# An antibody Fv against a Paenibacillus hydrogenase maturation factor

The target is a Paenibacillus hydrogenase maturation factor, possibly a single domain of it: MEQFTINLNQIGGAYQQGDWEHIDAIYKRARARITQGSPVVLYRDTANGSFITVRVYEQLSELEEWIQHMEEEYGLTEPYLL

The starting Fv: VH: QVQLQESGAEVMKPGASVKISCKATGYAISKFDMEWVKQRPGHGLEWIGEINPLSGKTYYNEKFKGKATFTADTSSNTAYMQLSSLTSEDSAVYYCARDRLALHYWGQGTTLTVSS VL: DIELTQSPATLSVTPGDSVSLSCRASQSVIADLHWYQQKSHESPRLLIKYITTRMSGIPSRFSGSGSGTDFTLSINSVETEDFGMYFCQQSWDKPYTFGGGTKLEIK

The predicted pose of the binder on its target:
Amino acid sequence: MEQFTINLNQIGGAYQQGDWEHIDAIYKRARARITQGSPVVLYRDTANGSFITVRVYEQLSELEEWIQHMEEEYGLTEPYLL
Amino acid sequence: QVQLQESGAEVMKPGASVKISCKATGYAISKFDMEWVKQRPGHGLEWIGEINPLSGKTYYNEKFKGKATFTADTSSNTAYMQLSSLTSEDSAVYYCARDRLALHYWGQGTTLTVSS
Amino acid sequence: DIELTQSPATLSVTPGDSVSLSCRASQSVIADLHWYQQKSHESPRLLIKYITTRMSGIPSRFSGSGSGTDFTLSINSVETEDFGMYFCQQSWDKPYTFGGGTKLEIK
Repeated sequence: MEQFTINLNQIGGAYQQGDWEHIDAIYKRARARITQGSPVVLYRDTANGSFITVRVYEQLSELEEWIQHMEEEYGLTEPYLL
Repeated sequence: QVQLQESGAEVMKPGASVKISCKATGYAISKFDMEWVKQRPGHGLEWIGEINPLSGKTYYNEKFKGKATFTADTSSNTAYMQLSSLTSEDSAVYYCARDRLALHYWGQGTTLTVSS
Repeated sequence: DIELTQSPATLSVTPGDSVSLSCRASQSVIADLHWYQQKSHESPRLLIKYITTRMSGIPSRFSGSGSGTDFTLSINSVETEDFGMYFCQQSWDKPYTFGGGTKLEIK
């Protein structure tokens, strides 16, 4: 079974645009693939046109910790409005 | 310290409309979808739908299309749900909630009573 | 719509007992199943998301298990503060739906 990959530049851009539907679709597929035994690979593009593997997850719990961290990071990038 | 504060309880007559507010503190509503949930005794919890306050994009549970309308005002950090053409079936507690998919933050609930 | 069926409807126990609450989905929700607690006159409280992930501040006596269509919330050594309603909720497909709930009450 092939790996499932997530491009960190793409998902970061989707968070910046508030494109929750796109983000949720990516995470839904990742959760489905990891529960079926496919590793989930995080990568990012580099300026010279190649890519770097950042992390590989093999368990749903590891993937969920990362997703939770992403949600918190993007929710904490701006100060409180009050 | 994320907090969702809903408007107060409402008593309305059949056929009227009501607008429930959900004011957020501790974060900018533009950063997260706002979810709306109905709770009636004997009918449990029902997901009404959601709004993206940044884009204004909405999704409604088919059961509530034509009944519920979502809006948001990012300048006041407040989301709104309007219920139209009220009937006794609309008597319920209404919640706003945040974190799409798994609802982590909840308003305190707005009790709506529709009586003739 | 994906229906979630919770059983039993009511569970009467003595503090210190260990219990399991069942949630069954009408079709697979893969991992997208969450558990809530609701006490009288309070808003629901998210306990566990994505089957097994316990929210911050939730006691370790709460745990979740299952996959696909069959899910269980377990409470090891029930405490008096645990009595109330428990709901499961799926987020696999819209509209998102909730189970009818299990009432956990003192025997």

The site is largely helical, running through W20, D24, K28 and R31 on one stretch and L60, E64 and E71 on another, with loop residues such as G18 and L76 alongside. At the start, the heavy chain surrounds W20 and pairs H:R100 with D24 and E71, while the light chain meets K28, R31 and E64.

H: and L: mark heavy- and light-chain residues, numbered sequentially along each chain; target residues have no prefix. All structures and binding effects here come from computation, not experiment. Each round is compared with the parent, the best design so far.

## The light chain at K28 and R31

Round 1 makes L:D32E, which is expected to enhance affinity. The aspartate in CDR-L1 only grazes K28 and R31, whereas glutamate lies against K28 and forms a salt bridge with R31, presumably because it reaches one methylene farther. The pose shifts, bringing H:L101 and L:S91 onto K28 too. This becomes the parent.

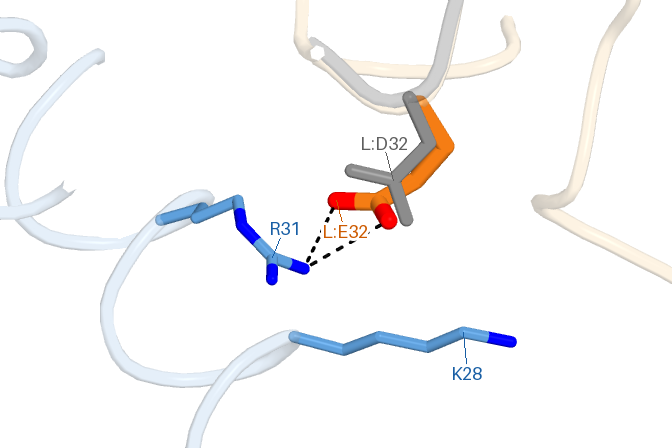
L:D32E beside K28 and R31, with the old side chain gray, the new one orange and target residues blue. The close-ups each come from a single predicted structure, whose polar contacts are dashed; the discussion ignores those that don't recur across predictions.

Round 2 tries L:Y50F in CDR-L2 and underperforms in silico. The ring still rests on R31 and E64, but the L:E32 salt bridge disappears, as do the H:L101 contacts with D24 and K28. The hydroxyl may help organize this polar neighborhood.

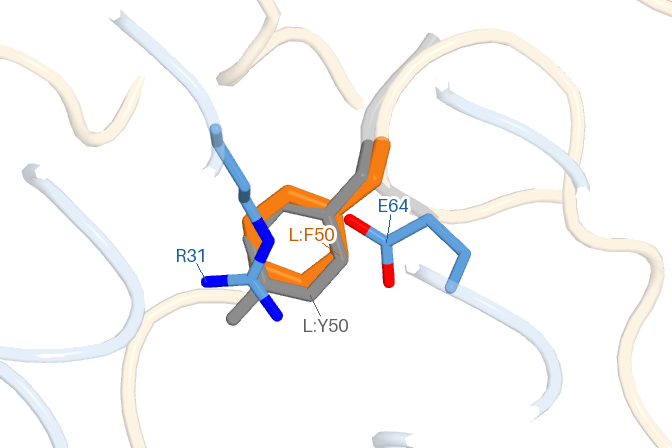
L:Y50F with R31 and E64.

## The heavy chain between W20 and L76

Round 3 combines H:F32W, H:N52D and L:T52I, and is far less likely to bind, by the model. In the parent, H:F32 sits against L76, while H:N52 and L:T52 skim W20 and L60. The variant cannot be placed reliably, so contacts do not identify the cause.

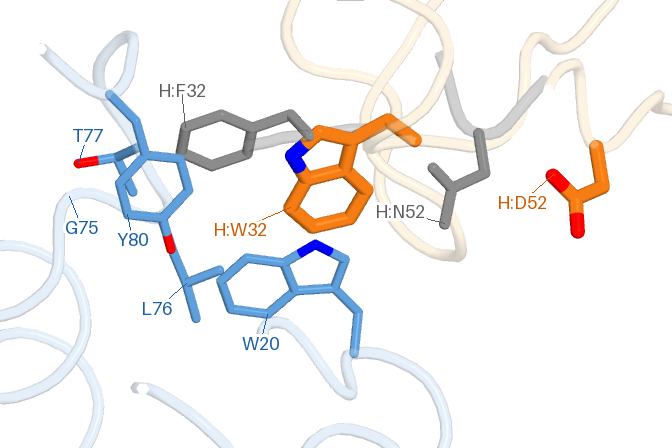
H:F32W and H:N52D near W20, G75 and L76.

In round 4, H:R100L with L:A31R is expected to reduce affinity sharply, and the complex is unresolved. Leucine cannot make the CDR-H3 arginine's salt bridges to D24 and E71. The other change puts a large cation where a small alanine approached R31. Either could be costly.

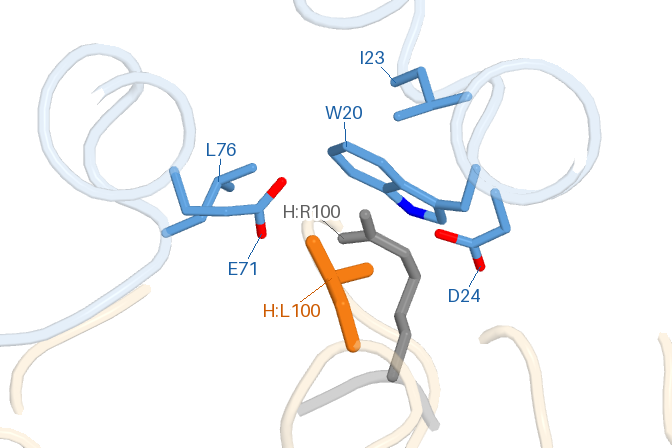
H:R100L laid onto the parent's pose, near W20, D24 and E71.

Round 5 pairs H:F32W with H:R100L and underperforms badly in silico, again without a dependable pose. Extra bulk beside L76 and the loss of charge beside D24 are both plausible causes, but neither is tested alone.

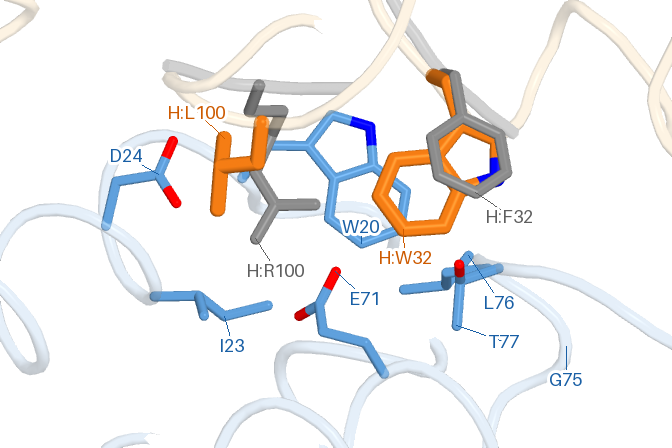
H:R100L and H:F32W laid onto the parent's pose, near W20, D24, E71 and L76.

With H:F32L and L:E32G, round 6 is much less likely to bind, by the model, which finds no convincing placement. The changes shrink the side chain facing L76 and remove the one bridging to R31.

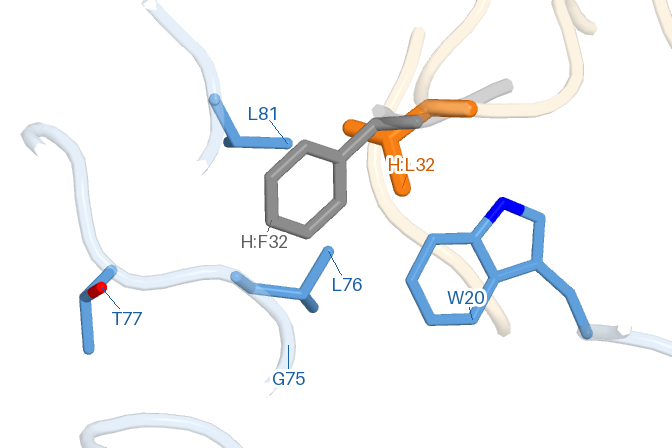
H:F32L near W20, G75 and L76.

Round 7 takes H:F32L alone, and predicted affinity is essentially unchanged. Leucine keeps the L76 contact, so a ring seems unnecessary here. This points to L:E32G as the likely cause in round 6. The parent keeps phenylalanine.

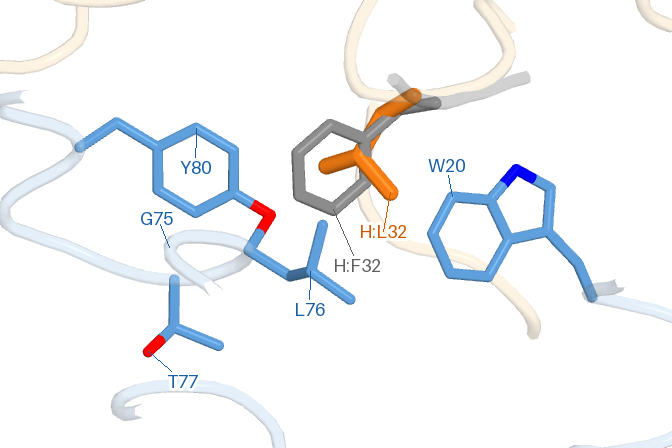
H:F32L with L76 and neighboring W20 and Y80.

## CDR-H1 and the W20 face

Round 8, H:S30T, performs like the parent in silico and is not kept. Neither residue holds a lasting contact with the target.

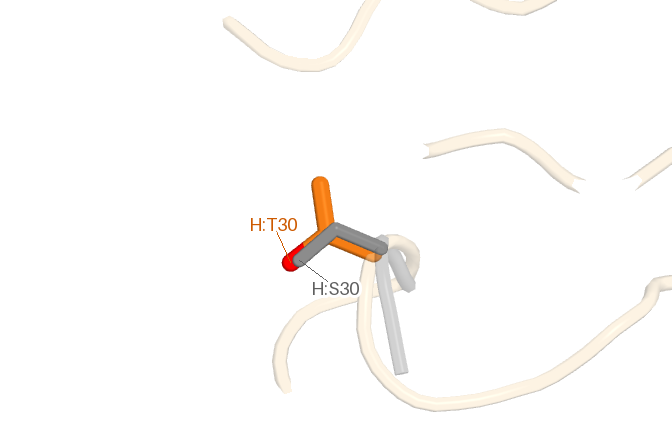
H:S30T, with no target residue close enough to draw.

Round 9 introduces H:K31H, H:D33Y and H:S55N, and is more likely to bind, by the model. Histidine settles against L76, which lysine only brushed. Tyrosine replaces a marginal W20 contact with real packing and hydrogen-bonds to E21, plausibly a better match than aspartate for an indole flanked by acids. H:N55 stays off the target, while H:A28 gains Y80 and H:N52 gains W20. The credit cannot be divided, and all three changes enter the parent.

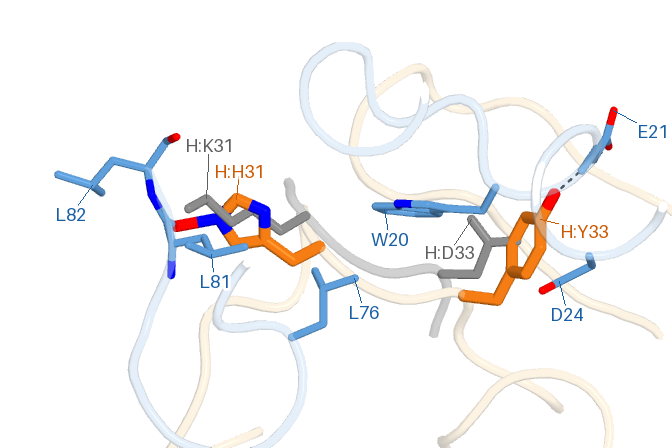
H:K31H and H:D33Y near W20, E21 and L76.

H:A28I, in round 10, leaves expected affinity about level and is dropped. Isoleucine loses alanine's contact with Y80, and the H:H31–L76 and H:N52–W20 contacts lapse as well. The contacts do not explain why this costs so little.

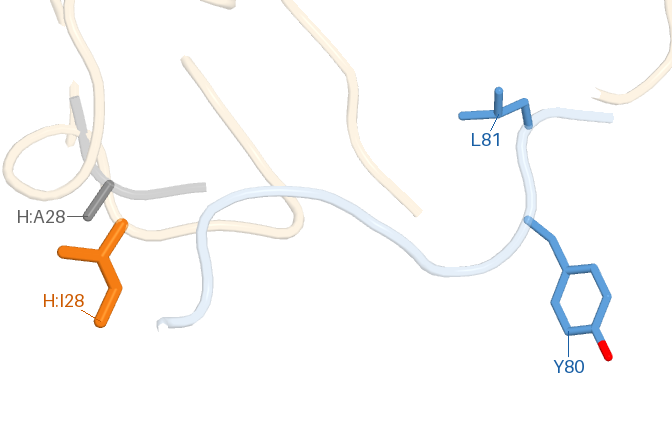
H:A28I near Y80 and L81.

## CDR-L2 at L60 and E64

Round 11 brings together H:L54N, L:E32D and L:T53I, and is expected to reduce affinity. Isoleucine covers L60, S61 and E64, where threonine hardly reached E64, and L:K49 gains a salt bridge to E64. However, the shorter L:D32 loses the bridge to R31, and H:L101 leaves D24 and K28 as the pose shifts. H:N54 makes only glancing contacts around G18. Reversing round 1 is the likeliest cost.

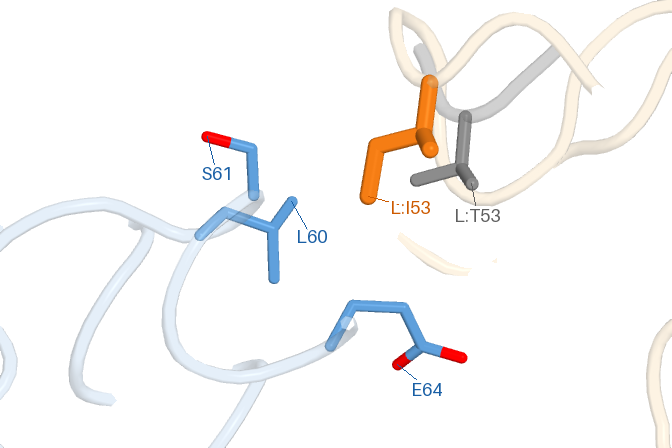
L:T53I against L60, S61 and E64.

Round 12 combines H:S30T with L:T53I and outperforms the parent in silico. Isoleucine again covers L60, S61 and E64, and L:K49 again pairs with E64. H:T30 has no stable contact and was neutral in round 8, so the gain probably comes from the larger nonpolar surface at L:I53. Both changes carry forward.

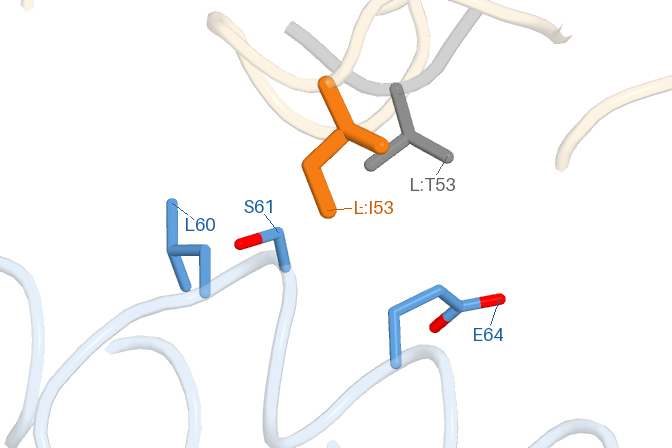
L:T53I with L60, S61 and E64.

## CDR-H3 and CDR-H2 around W20

Round 13, H:R100L with L:Y50L, is expected to reduce affinity greatly and yields no trustworthy pose. It removes both the arginine bridging D24 and E71 and the ring lying on R31 and E64, so their effects cannot be separated.

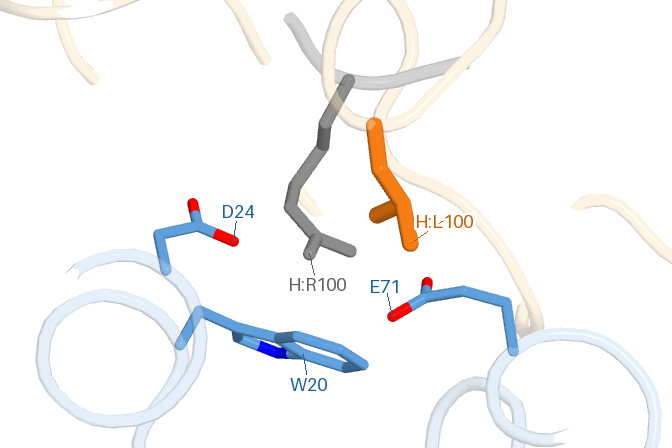
H:R100L laid onto the parent's pose, near W20, D24 and E71.

Round 14 tries H:L54W with H:R100Y and is about as likely to bind as the parent, by the model. Tyrosine gives up both salt bridges but lies against W20 and E71. In a shifted pose, tryptophan spreads over Q16, Q17, G18 and W20 and hydrogen-bonds to the Q17 backbone, where leucine had no regular contact. These gains may offset the lost charge, so arginine is not indispensable. Neither change is kept.

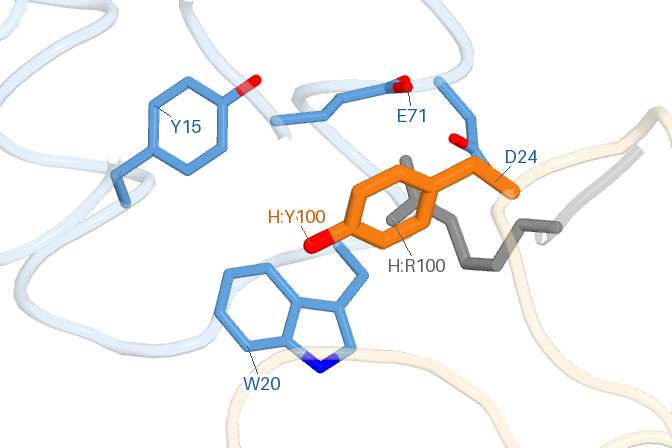
H:R100Y near W20, D24 and E71.

## CDR-L1 and CDR-H1 on either side of the site

In round 15, H:H104K with L:A31P is expected to enhance affinity. Proline fits against R31, A32 and L60, where alanine only skirted R31 and T35, and it may also stiffen the loop. L:I30 moves from A32 to T35, H:P53 meets W20, and H:N52 hydrogen-bonds to the G18 backbone. Neither residue at H:104 engages the target, although an indirect effect remains possible. Both changes join the parent.

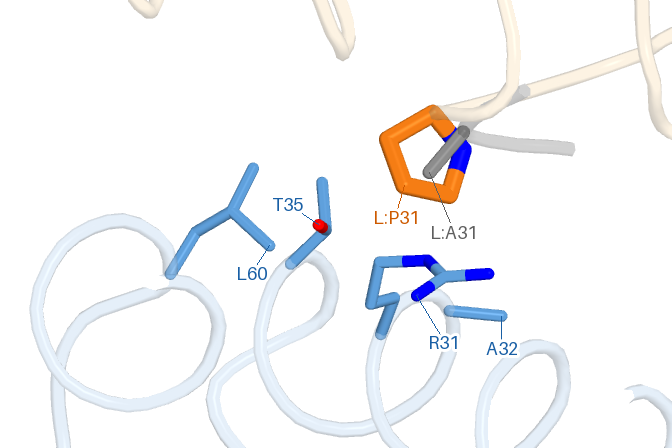
L:A31P among R31, A32, T35 and L60.

Round 16 makes H:H31K, L:P31V and L:E32D, and underperforms in silico. Lysine loses the packing and backbone hydrogen bond that histidine now makes with G75. Valine keeps R31 and reaches T35 but gives up A32 and L60. Aspartate once more fails to bridge to R31. Any of these losses could contribute.

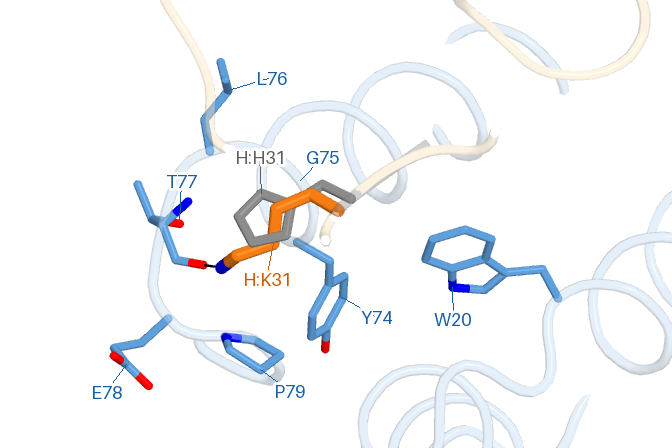
H:H31K near W20, Y74 and G75.

Round 17 combines H:H31W, H:Y33P and H:E50S, with no clear change in predicted affinity. Tryptophan loses the G75 hydrogen bond, proline retains contact with W20, and H:50 remains off the target. H:F32 moves onto W20 as H:N52 and H:P53 leave it, suggesting that this face accepts several arrangements. The parent stands.

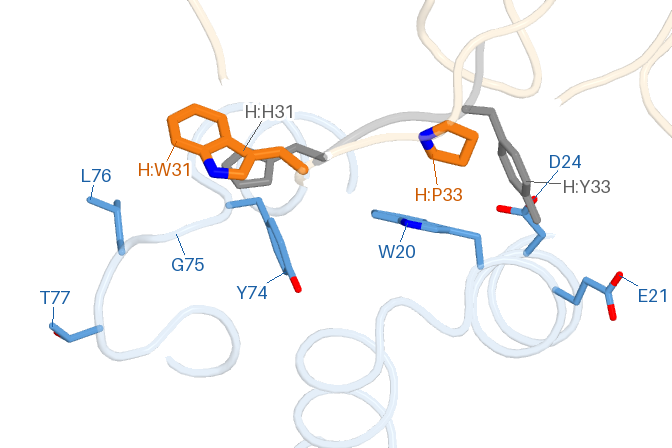
H:H31W and H:Y33P near W20, Y74 and G75.

With L:E32L and L:Y50M, round 18 is far less likely to bind, by the model. Leucine cannot pair with R31 and scarcely meets it. Methionine keeps R31 and E64 and adds L60, but has no ring or hydroxyl. H:L101 and L:S91 lose K28, and a new salt bridge from L:D93 to K28 evidently does not compensate.

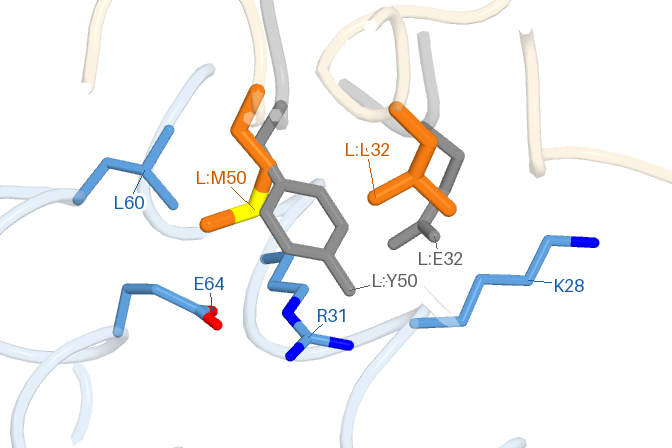
L:Y50M and L:E32L near K28, R31, L60 and E64.

## The interface as a whole

The best design is the round 15 parent: VH: QVQLQESGAEVMKPGASVKISCKATGYAITHFYMEWVKQRPGHGLEWIGEINPLNGKTYYNEKFKGKATFTADTSSNTAYMQLSSLTSEDSAVYYCARDRLALKYWGQGTTLTVSS VL: DIELTQSPATLSVTPGDSVSLSCRASQSVIPELHWYQQKSHESPRLLIKYITIRMSGIPSRFSGSGSGTDFTLSINSVETEDFGMYFCQQSWDKPYTFGGGTKLEIK

It carries H:S30T, H:K31H, H:D33Y, H:S55N, H:H104K, L:A31P, L:D32E and L:T53I. It far outperforms the start in silico, with a confidently predicted interface.

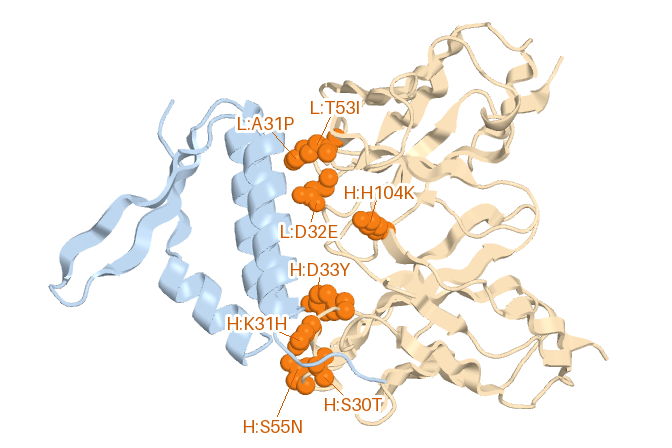
The final complex, with the target pale blue, the binder pale orange and side chains that differ from the start as orange spheres.

The predictions most clearly favor glutamate at L:32, long enough to pair with R31, and tyrosine at L:50 beside it. They also favor nonpolar side chains toward L60: isoleucine at L:53, with L:K49 bridging to E64, and probably proline at L:31. K28 is held by H:L101 and the backbones of L:S91 and L:W92.

On the heavy chain, the predictions favor packing around W20, supplied by H:Y33, H:N52 and H:P53, with hydrogen bonds to the G18 and G75 backbones from H:N52 and H:H31. H:32 accepts phenylalanine or leucine. H:R100 has no steady contact in the final model, and tyrosine is tolerated there alongside H:L54W.

The predictions argue against shortening or neutralizing L:E32 and against replacing L:Y50, even with phenylalanine. H:R100L and H:F32W also warrant caution: every variant carrying either fares far worse in silico, though neither is tested alone.